The target was holo-[acyl-carrier-protein] synthase from Bacillales.

Target sequence: MIIGTGIDLIELDRIEKLLYKKKFIERILTKMEQEAFYNKGSEQRKKEFLAGRFAAKEAYAKATGLGIGQYLSWQDIEILNDGTGKPIINVKADHRIHLSITHTKKYAAATVTIESLSG

Starting nanobody, numbered sequentially along the chain: QVQLQESGGGLVQAGDSLRLSCTTSGSISDIFGMGWFRQAPGEEREFGASIDFDGSTNYADSVKGRFTISRDNAKNTVYLQMNSLKAEDTAVYYCAARLGPRPFTVDNYHYWGQGTQVTVSS

All structures and effects on binding described here were computed by a predictive model, and none was measured.

## Variant 1: Arg98Val

Substituting Arg98Val in CDR3 improved the modelled interface, and this variant became the template, the design on which further substitutions were made. Neither side chain touched the target steadily, but the nanobody shifted its pose. In CDR1, Asp30 left target Ile68 and Ser73 to form a salt bridge with target Lys21, and Ile31 settled against target Leu18 and Lys21. Framework residue Gln1 lost contact with target Gln70. The smaller, uncharged valine presumably acted indirectly, by changing how the loops were presented.

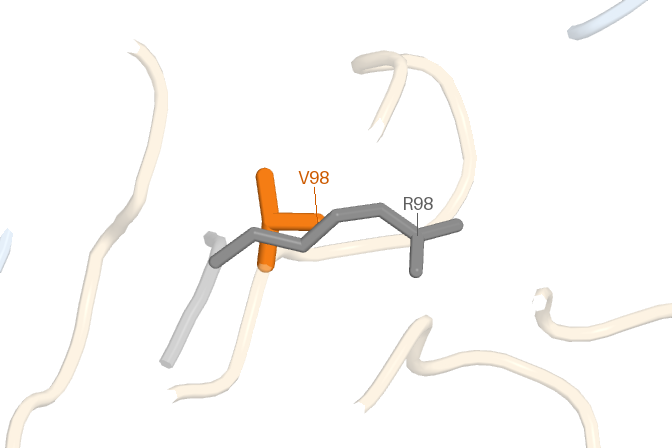
Arg98Val, with no target residue near enough to draw; close-ups show the old side chain in grey, the new one in orange and target residues in blue. In every panel, a dashed line is a polar contact in that particular model; the text counts only contacts that most of the models share.

## Variant 2: Tyr111Gln

With Tyr111Gln in CDR3, the modelled interface deteriorated sharply, and the template was retained. The tyrosine had rested on Gly69 in a target loop, whereas the glutamine variant could not be placed with confidence. Glycine leaves the backbone exposed to a flat ring, and a flexible amide was probably a poor replacement for that surface.

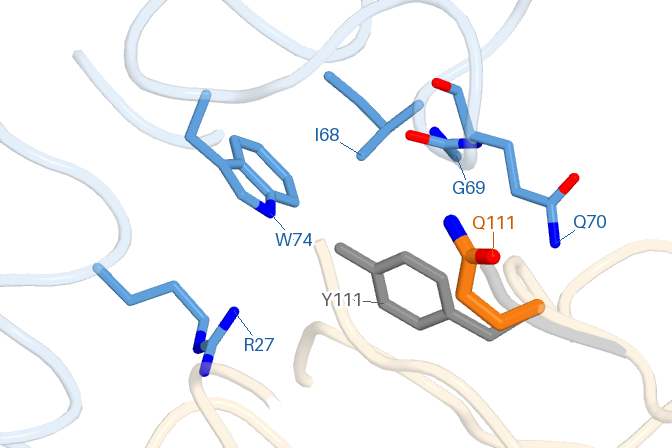
Tyr111Gln superimposed on the template's pose, with target Arg27, Ile68, Gly69, Gln70 and Trp74.

## Variant 3: Tyr109Ile/His110Asn

The CDR3 pair Tyr109Ile/His110Asn caused a large deterioration of the modelled interface and was not kept. Nanobody Tyr109 had made no steady target contact, but His110 had hydrogen-bonded to target Glu58 and packed against target Ile68 and Trp74. No reliable pose emerged. Losing the histidine's contacts was a plausible cause, although this variant could not separate the two substitutions.

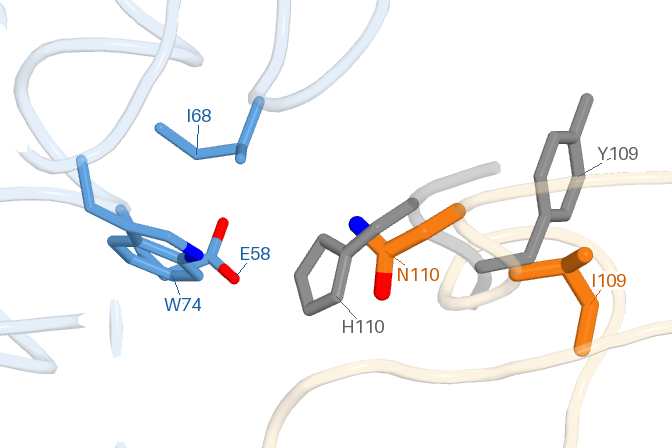
Tyr109Ile/His110Asn, with target Glu58, Ile68 and Trp74.

## Variant 4: His110Asn

On its own, His110Asn also made the modelled interface deteriorate severely, leaving the template unchanged. The binding mode again became uncertain, so this substitution was sufficient to disrupt it. Asparagine can form hydrogen bonds but is shorter than histidine and has no ring. In this background, it may have been unable to reach target Glu58 while also covering Ile68 and Trp74.

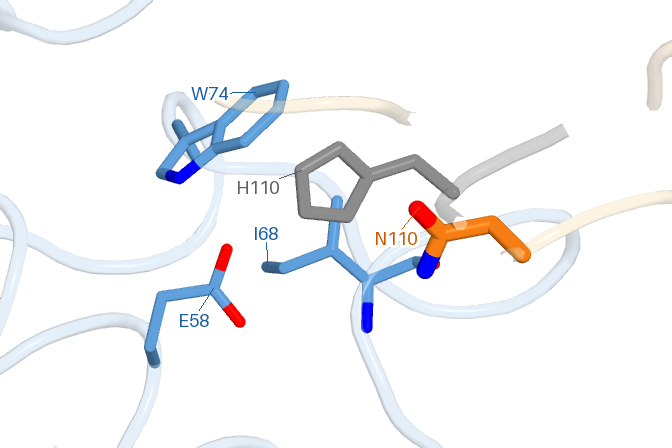
His110Asn, with target Glu58, Ile68 and Trp74.

## Variant 5: Asp30Glu/Gly100Trp

Combining Asp30Glu in CDR1 with Gly100Trp in CDR3 led to a marked deterioration of the modelled interface, and both were discarded. Nanobody Asp30 had formed a salt bridge with target Lys21, and the backbone of Gly100 had hydrogen-bonded to target Arg14. The variant had no dependable pose. Glutamate preserved the charge, whereas tryptophan added great bulk where the loop approached the target, making it the likelier, though unproven, cause.

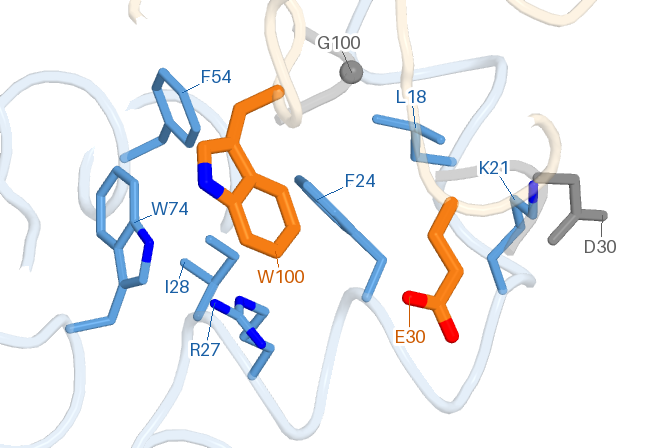
Asp30Glu/Gly100Trp, with target Leu18, Lys21, Phe24, Arg27, Ile28, Phe54 and Trp74.

## Variant 6: Pro101Phe

The modelled interface deteriorated greatly with Pro101Phe, which was rejected. This CDR3 proline had nestled among target Ile10, Ile15, Leu18, Phe24 and Phe54, with its backbone hydrogen-bonded to target Arg14. Although phenylalanine is hydrophobic too, the model found no convincing placement for the variant. The pocket may have been too small for the aromatic ring, or the loop may have depended on proline's rigidity.

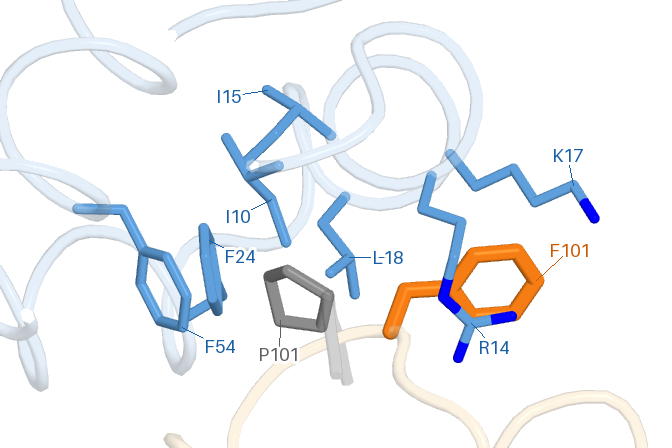
Pro101Phe overlaid on the template's pose, with target Ile10, Arg14, Ile15, Lys17, Leu18, Phe24 and Phe54.

## Variant 7: Val98Arg/Phe104Met

Under Val98Arg/Phe104Met, the modelled interface deteriorated, so the template kept Val98 and Phe104. Neither CDR3 position contacted the target steadily before or after, yet the pose moved. Nanobody Asp30 returned from target Lys21 to Ser73, Ile31 lost target Leu18 and Lys21, and Phe32 packed against target Leu18 and Phe24. This resemblance to the starting arrangement suggested that the restored arginine was responsible, although a contribution from methionine could not be excluded.

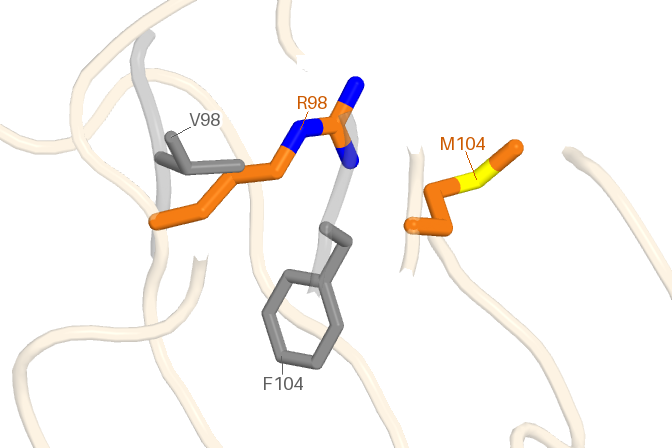
Val98Arg/Phe104Met, with no target residue close enough to be shown.

## Variant 8: Leu99Phe

Leu99Phe in CDR3 brought a deterioration of the modelled interface and was set aside. Leucine had packed against target Phe24, Arg27, Phe54 and Trp74; phenylalanine kept these partners and also reached target Ile28. Elsewhere, however, nanobody Ile31 lost target Leu18, Phe32 lost target Arg27, and His110 lost target Trp74. The larger ring appeared to gain its own contact at the expense of the surrounding fit.

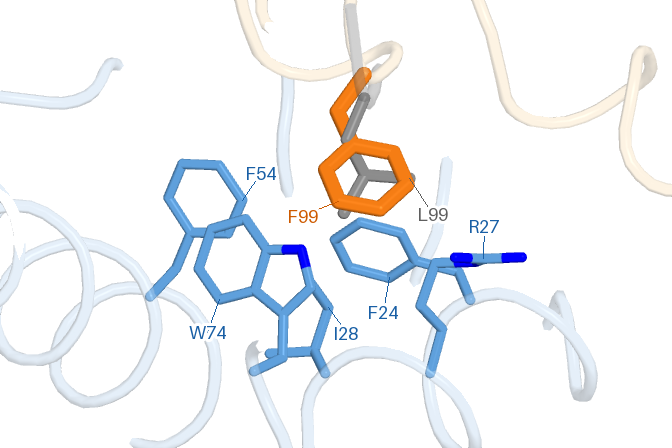
Leu99Phe, with target Phe24, Arg27, Ile28, Phe54 and Trp74.

## Variant 9: Tyr109Ile

Introduced alone, Tyr109Ile produced a steep deterioration of the modelled interface and was not adopted. The variant lacked a trustworthy pose even though the tyrosine had made no steady contact with the target. The contacts therefore offered no explanation, though an effect on the shape of CDR3 was conceivable.

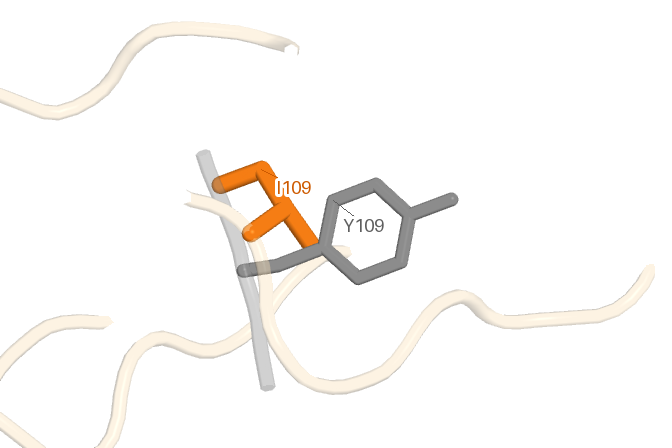
Tyr109Ile, with no target residue within drawing range.

## Variant 10: Asp52Lys/Pro103Val

Asp52Lys/Pro103Val made the modelled interface deteriorate substantially, and the template stood. Asp52 in CDR2 had formed a salt bridge with target Arg14, which Pro103 in CDR3 only grazed. No pose could be assigned confidently afterwards. Lysine may have been repelled by the arginine, and removing proline may have loosened the loop, but the two effects were not distinguished.

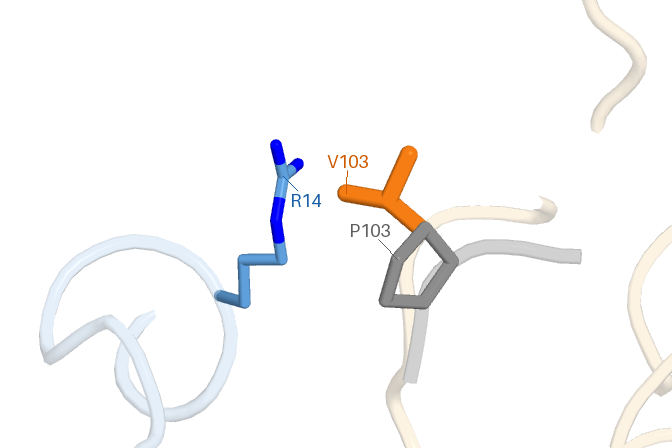
The Pro103Val substitution, with target Arg14.

## Variant 11: Gly33Asn/Tyr109Ile

With Gly33Asn/Tyr109Ile, the modelled interface improved greatly, and this variant became the template. Neither position, in CDR1 and CDR3 respectively, had a steady target contact before or after. Nanobody Gln1 regained target Gln70, Phe53 packed against target Lys21, and Pro103 against target Arg14. Meanwhile, the salt bridges from nanobody Asp30 to target Lys21 and from Asp52 to target Arg14 disappeared, as did the packing of Ile31 on target Leu18.

These exchanges did not readily explain so large a gain. Because Tyr109Ile alone had been damaging on the same template, Asn33 evidently made the difference, perhaps by reshaping the loops. Whether it needed Ile109 remained unknown.

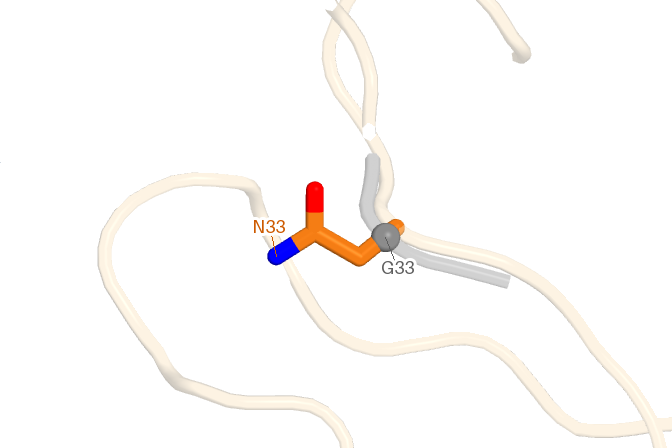
The Gly33Asn substitution, with no target residue near enough to appear.

## Variant 12: Gly100Asp

A severe deterioration of the modelled interface followed Gly100Asp, and glycine was retained. In this template it had only brushed target Leu18; with aspartate, the pose became unreliable. Together with the earlier tryptophan-containing variant, this suggested that the position had little room for a side chain or required glycine's backbone freedom. A charge near hydrophobic target residues may have added to the cost.

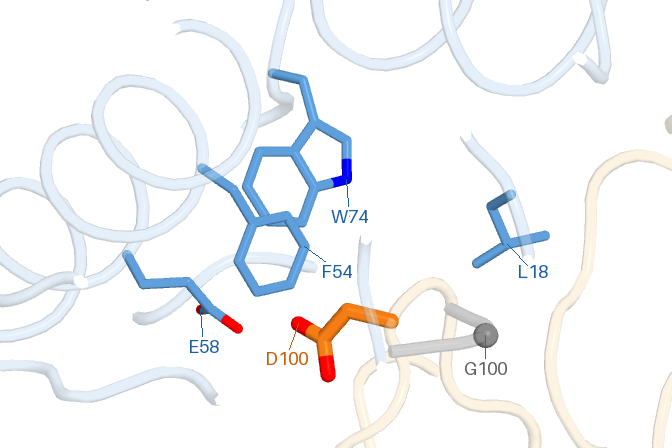
Gly100Asp laid onto the template's pose, with target Leu18, Phe54, Glu58 and Trp74.

## Variant 13: Tyr111Lys

The modelled interface deteriorated markedly with Tyr111Lys, which was not carried forward. The tyrosine's packing on target Gly69 gave way to a marginal contact between lysine and target Gln70, and nanobody Leu99 lost target Ile28. Like glutamine, lysine offered a flexible polar chain, supporting the inference that this target loop preferred a broad ring.

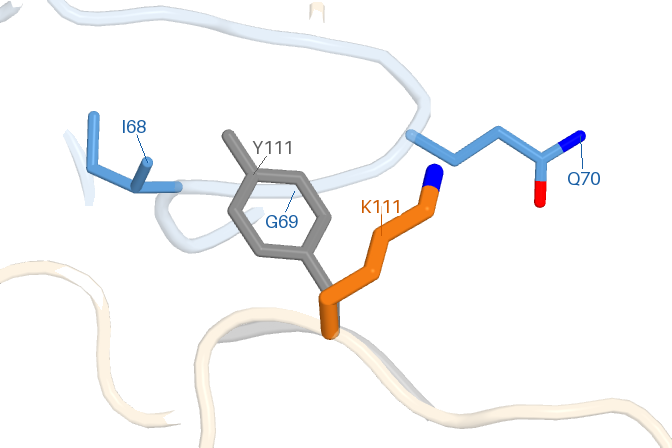
Tyr111Lys, with target Ile68, Gly69 and Gln70.

## Variant 14: Arg102Tyr

When Arg102Tyr was introduced in CDR3, the modelled interface deteriorated, so arginine stayed. It had formed salt bridges with target Asp8 and Glu58, hydrogen-bonded to the backbone of target Leu9, and packed against Ile10 and Phe54. Tyrosine preserved that packing, touched both acids and hydrogen-bonded to Asp8, but lost the salt bridges and the backbone bond. Nanobody Leu99 also exchanged target Arg27 for Phe54, and Pro103 lost target Arg14. A positive charge thus seemed to suit this acidic site, despite the nearby target Lys62.

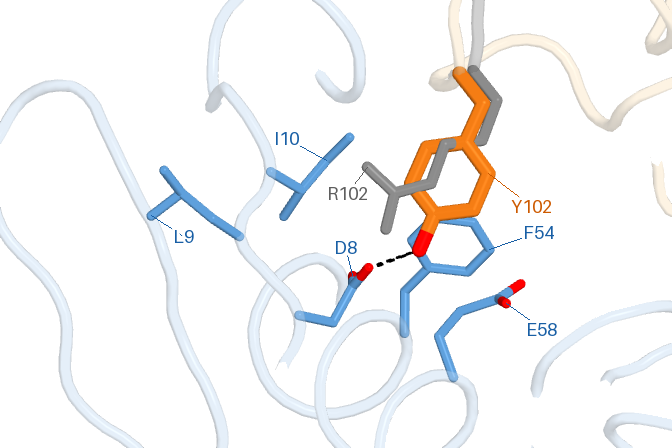
Arg102Tyr, with target Asp8, Leu9, Ile10, Phe54 and Glu58.

## Variant 15: Pro103Ser/His110Asn

Pro103Ser/His110Asn improved the modelled interface, and both substitutions entered the template. Serine replaced proline's packing on target Arg14 with a hydrogen bond. Asn110 still packed against target Ile68 and Trp74, but hydrogen-bonded to the Ile68 backbone, whereas histidine had bonded to Glu58. The backbone of nanobody Asp30 gained a hydrogen bond to target Lys21, and Phe32 reached target Trp74. Conversely, nanobody Phe53 lost target Lys17, Leu99 lost target Arg27, and Arg102 lost its salt bridge to target Glu58.

The new hydrogen bonds may have outweighed these losses, but neither substitution could be credited alone. Since His110Asn had been harmful on the earlier template, its effect apparently depended on Ser103, Asn33, Ile109 or some combination of them.

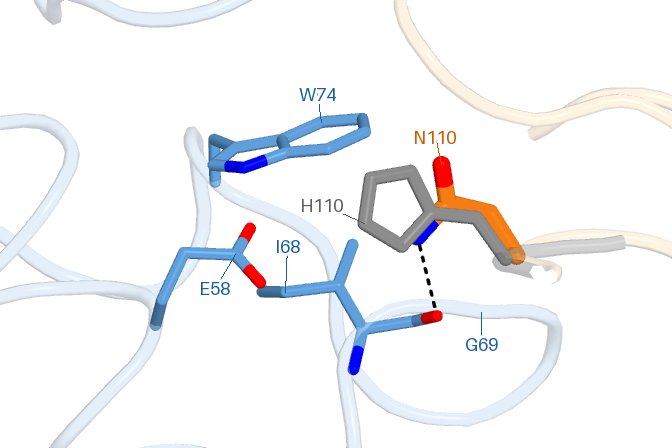
The His110Asn substitution, with target Glu58, Ile68, Gly69 and Trp74.

## Variant 16: Leu99Lys/Ile109Arg

The modelled interface deteriorated heavily under Leu99Lys/Ile109Arg, and neither substitution was kept. Nanobody Leu99 had lain against target Phe24, Ile28 and Trp74, while Ile109 scarcely touched target Ile68. The variant could not be positioned reliably. Placing lysine's charge in a hydrophobic patch was a likely cause, although the arginine may also have contributed.

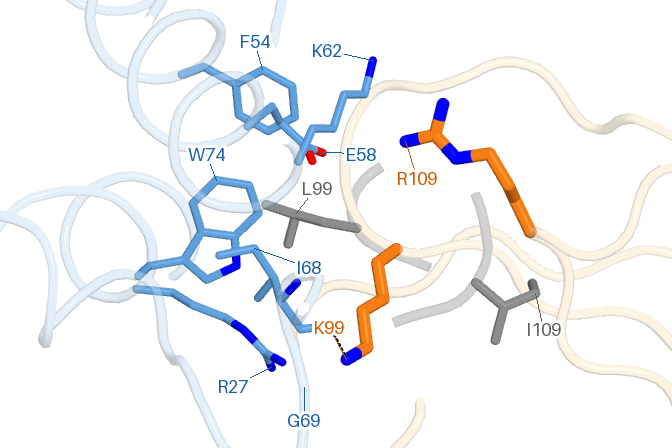
Leu99Lys/Ile109Arg, with target Arg27, Phe54, Glu58, Lys62, Ile68, Gly69 and Trp74.

## Variant 17: Phe53Val/Leu99Thr

Phe53Val/Leu99Thr resulted in a large deterioration of the modelled interface, and the template was retained. In CDR2, valine lost the contact that Phe53 had made with target Leu18. Threonine hydrogen-bonded to target Trp74 but gave up leucine's packing on Phe24, Ile28 and Trp74. Nanobody Phe32 and Asn110 also lost that tryptophan, and Asp30 lost its backbone bond to target Lys21. Although Arg102 recovered its salt bridge to target Glu58, the polar gains apparently could not offset the hydrophobic contact lost with the two smaller side chains.

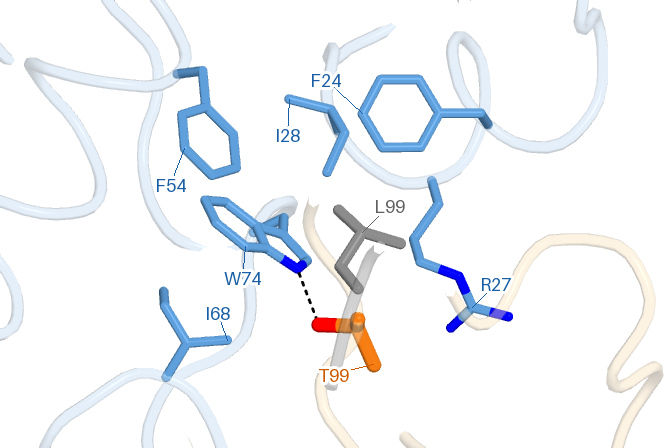
The Leu99Thr substitution, with target Phe24, Arg27, Ile28, Phe54, Ile68 and Trp74.

## The resulting design and the target's preferences

The best design was variant 15, which carried Gly33Asn/Arg98Val/Pro103Ser/Tyr109Ile/His110Asn. Its modelled interface was confidently predicted and greatly improved over the start.

Final sequence: QVQLQESGGGLVQAGDSLRLSCTTSGSISDIFNMGWFRQAPGEEREFGASIDFDGSTNYADSVKGRFTISRDNAKNTVYLQMNSLKAEDTAVYYCAAVLGPRSFTVDNINYWGQGTQVTVSS

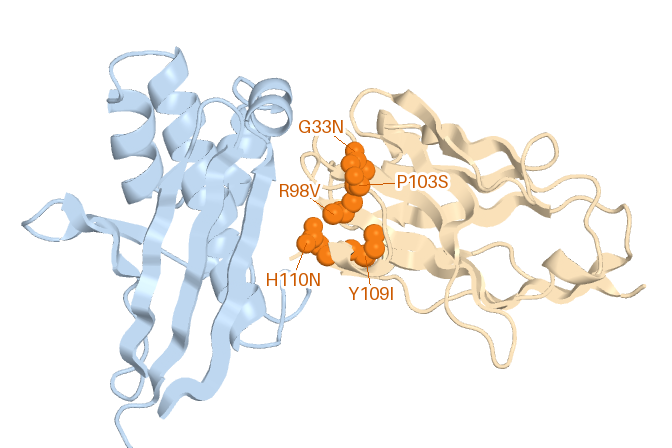
The final complex, with the target in pale blue, the nanobody in pale orange and side chains that differ from the start as orange spheres.

The predictions favoured an interface centred on CDR3 and a hydrophobic target surface. Nanobody position 99 suited a medium-sized aliphatic residue, leucine, against target Phe24, Ile28 and Trp74. Position 100 suited glycine, and position 101 a compact proline among target Ile15, Leu18, Phe24 and Phe54. At the margins, the model preferred nanobody Arg102 against target Asp8 and the Leu9 backbone, and the ring of Tyr111 over target Gly69. Nanobody Ser103 and Asn110, favoured as a pair, supplied hydrogen bonds to target Arg14 and the Ile68 backbone.

Further support came from nanobody Phe53 on target Leu18 and from CDR1, where Ser27 and Asp30 made polar contacts with target Lys23, Ile31 packed around target Phe24, and Phe32 met target Arg27 and Trp74. Nanobody Val98, and Asn33 together with Ile109, were favoured despite little or no direct contact.

The predictions argued against added bulk at nanobody positions 99 to 101, charged or small polar residues on the hydrophobic patch, removal of the charge at 102, and flexible polar chains at 111. They also cautioned against judging a substitution outside its context, since Tyr109Ile and His110Asn were each detrimental alone on an earlier template, yet both belonged to the best design.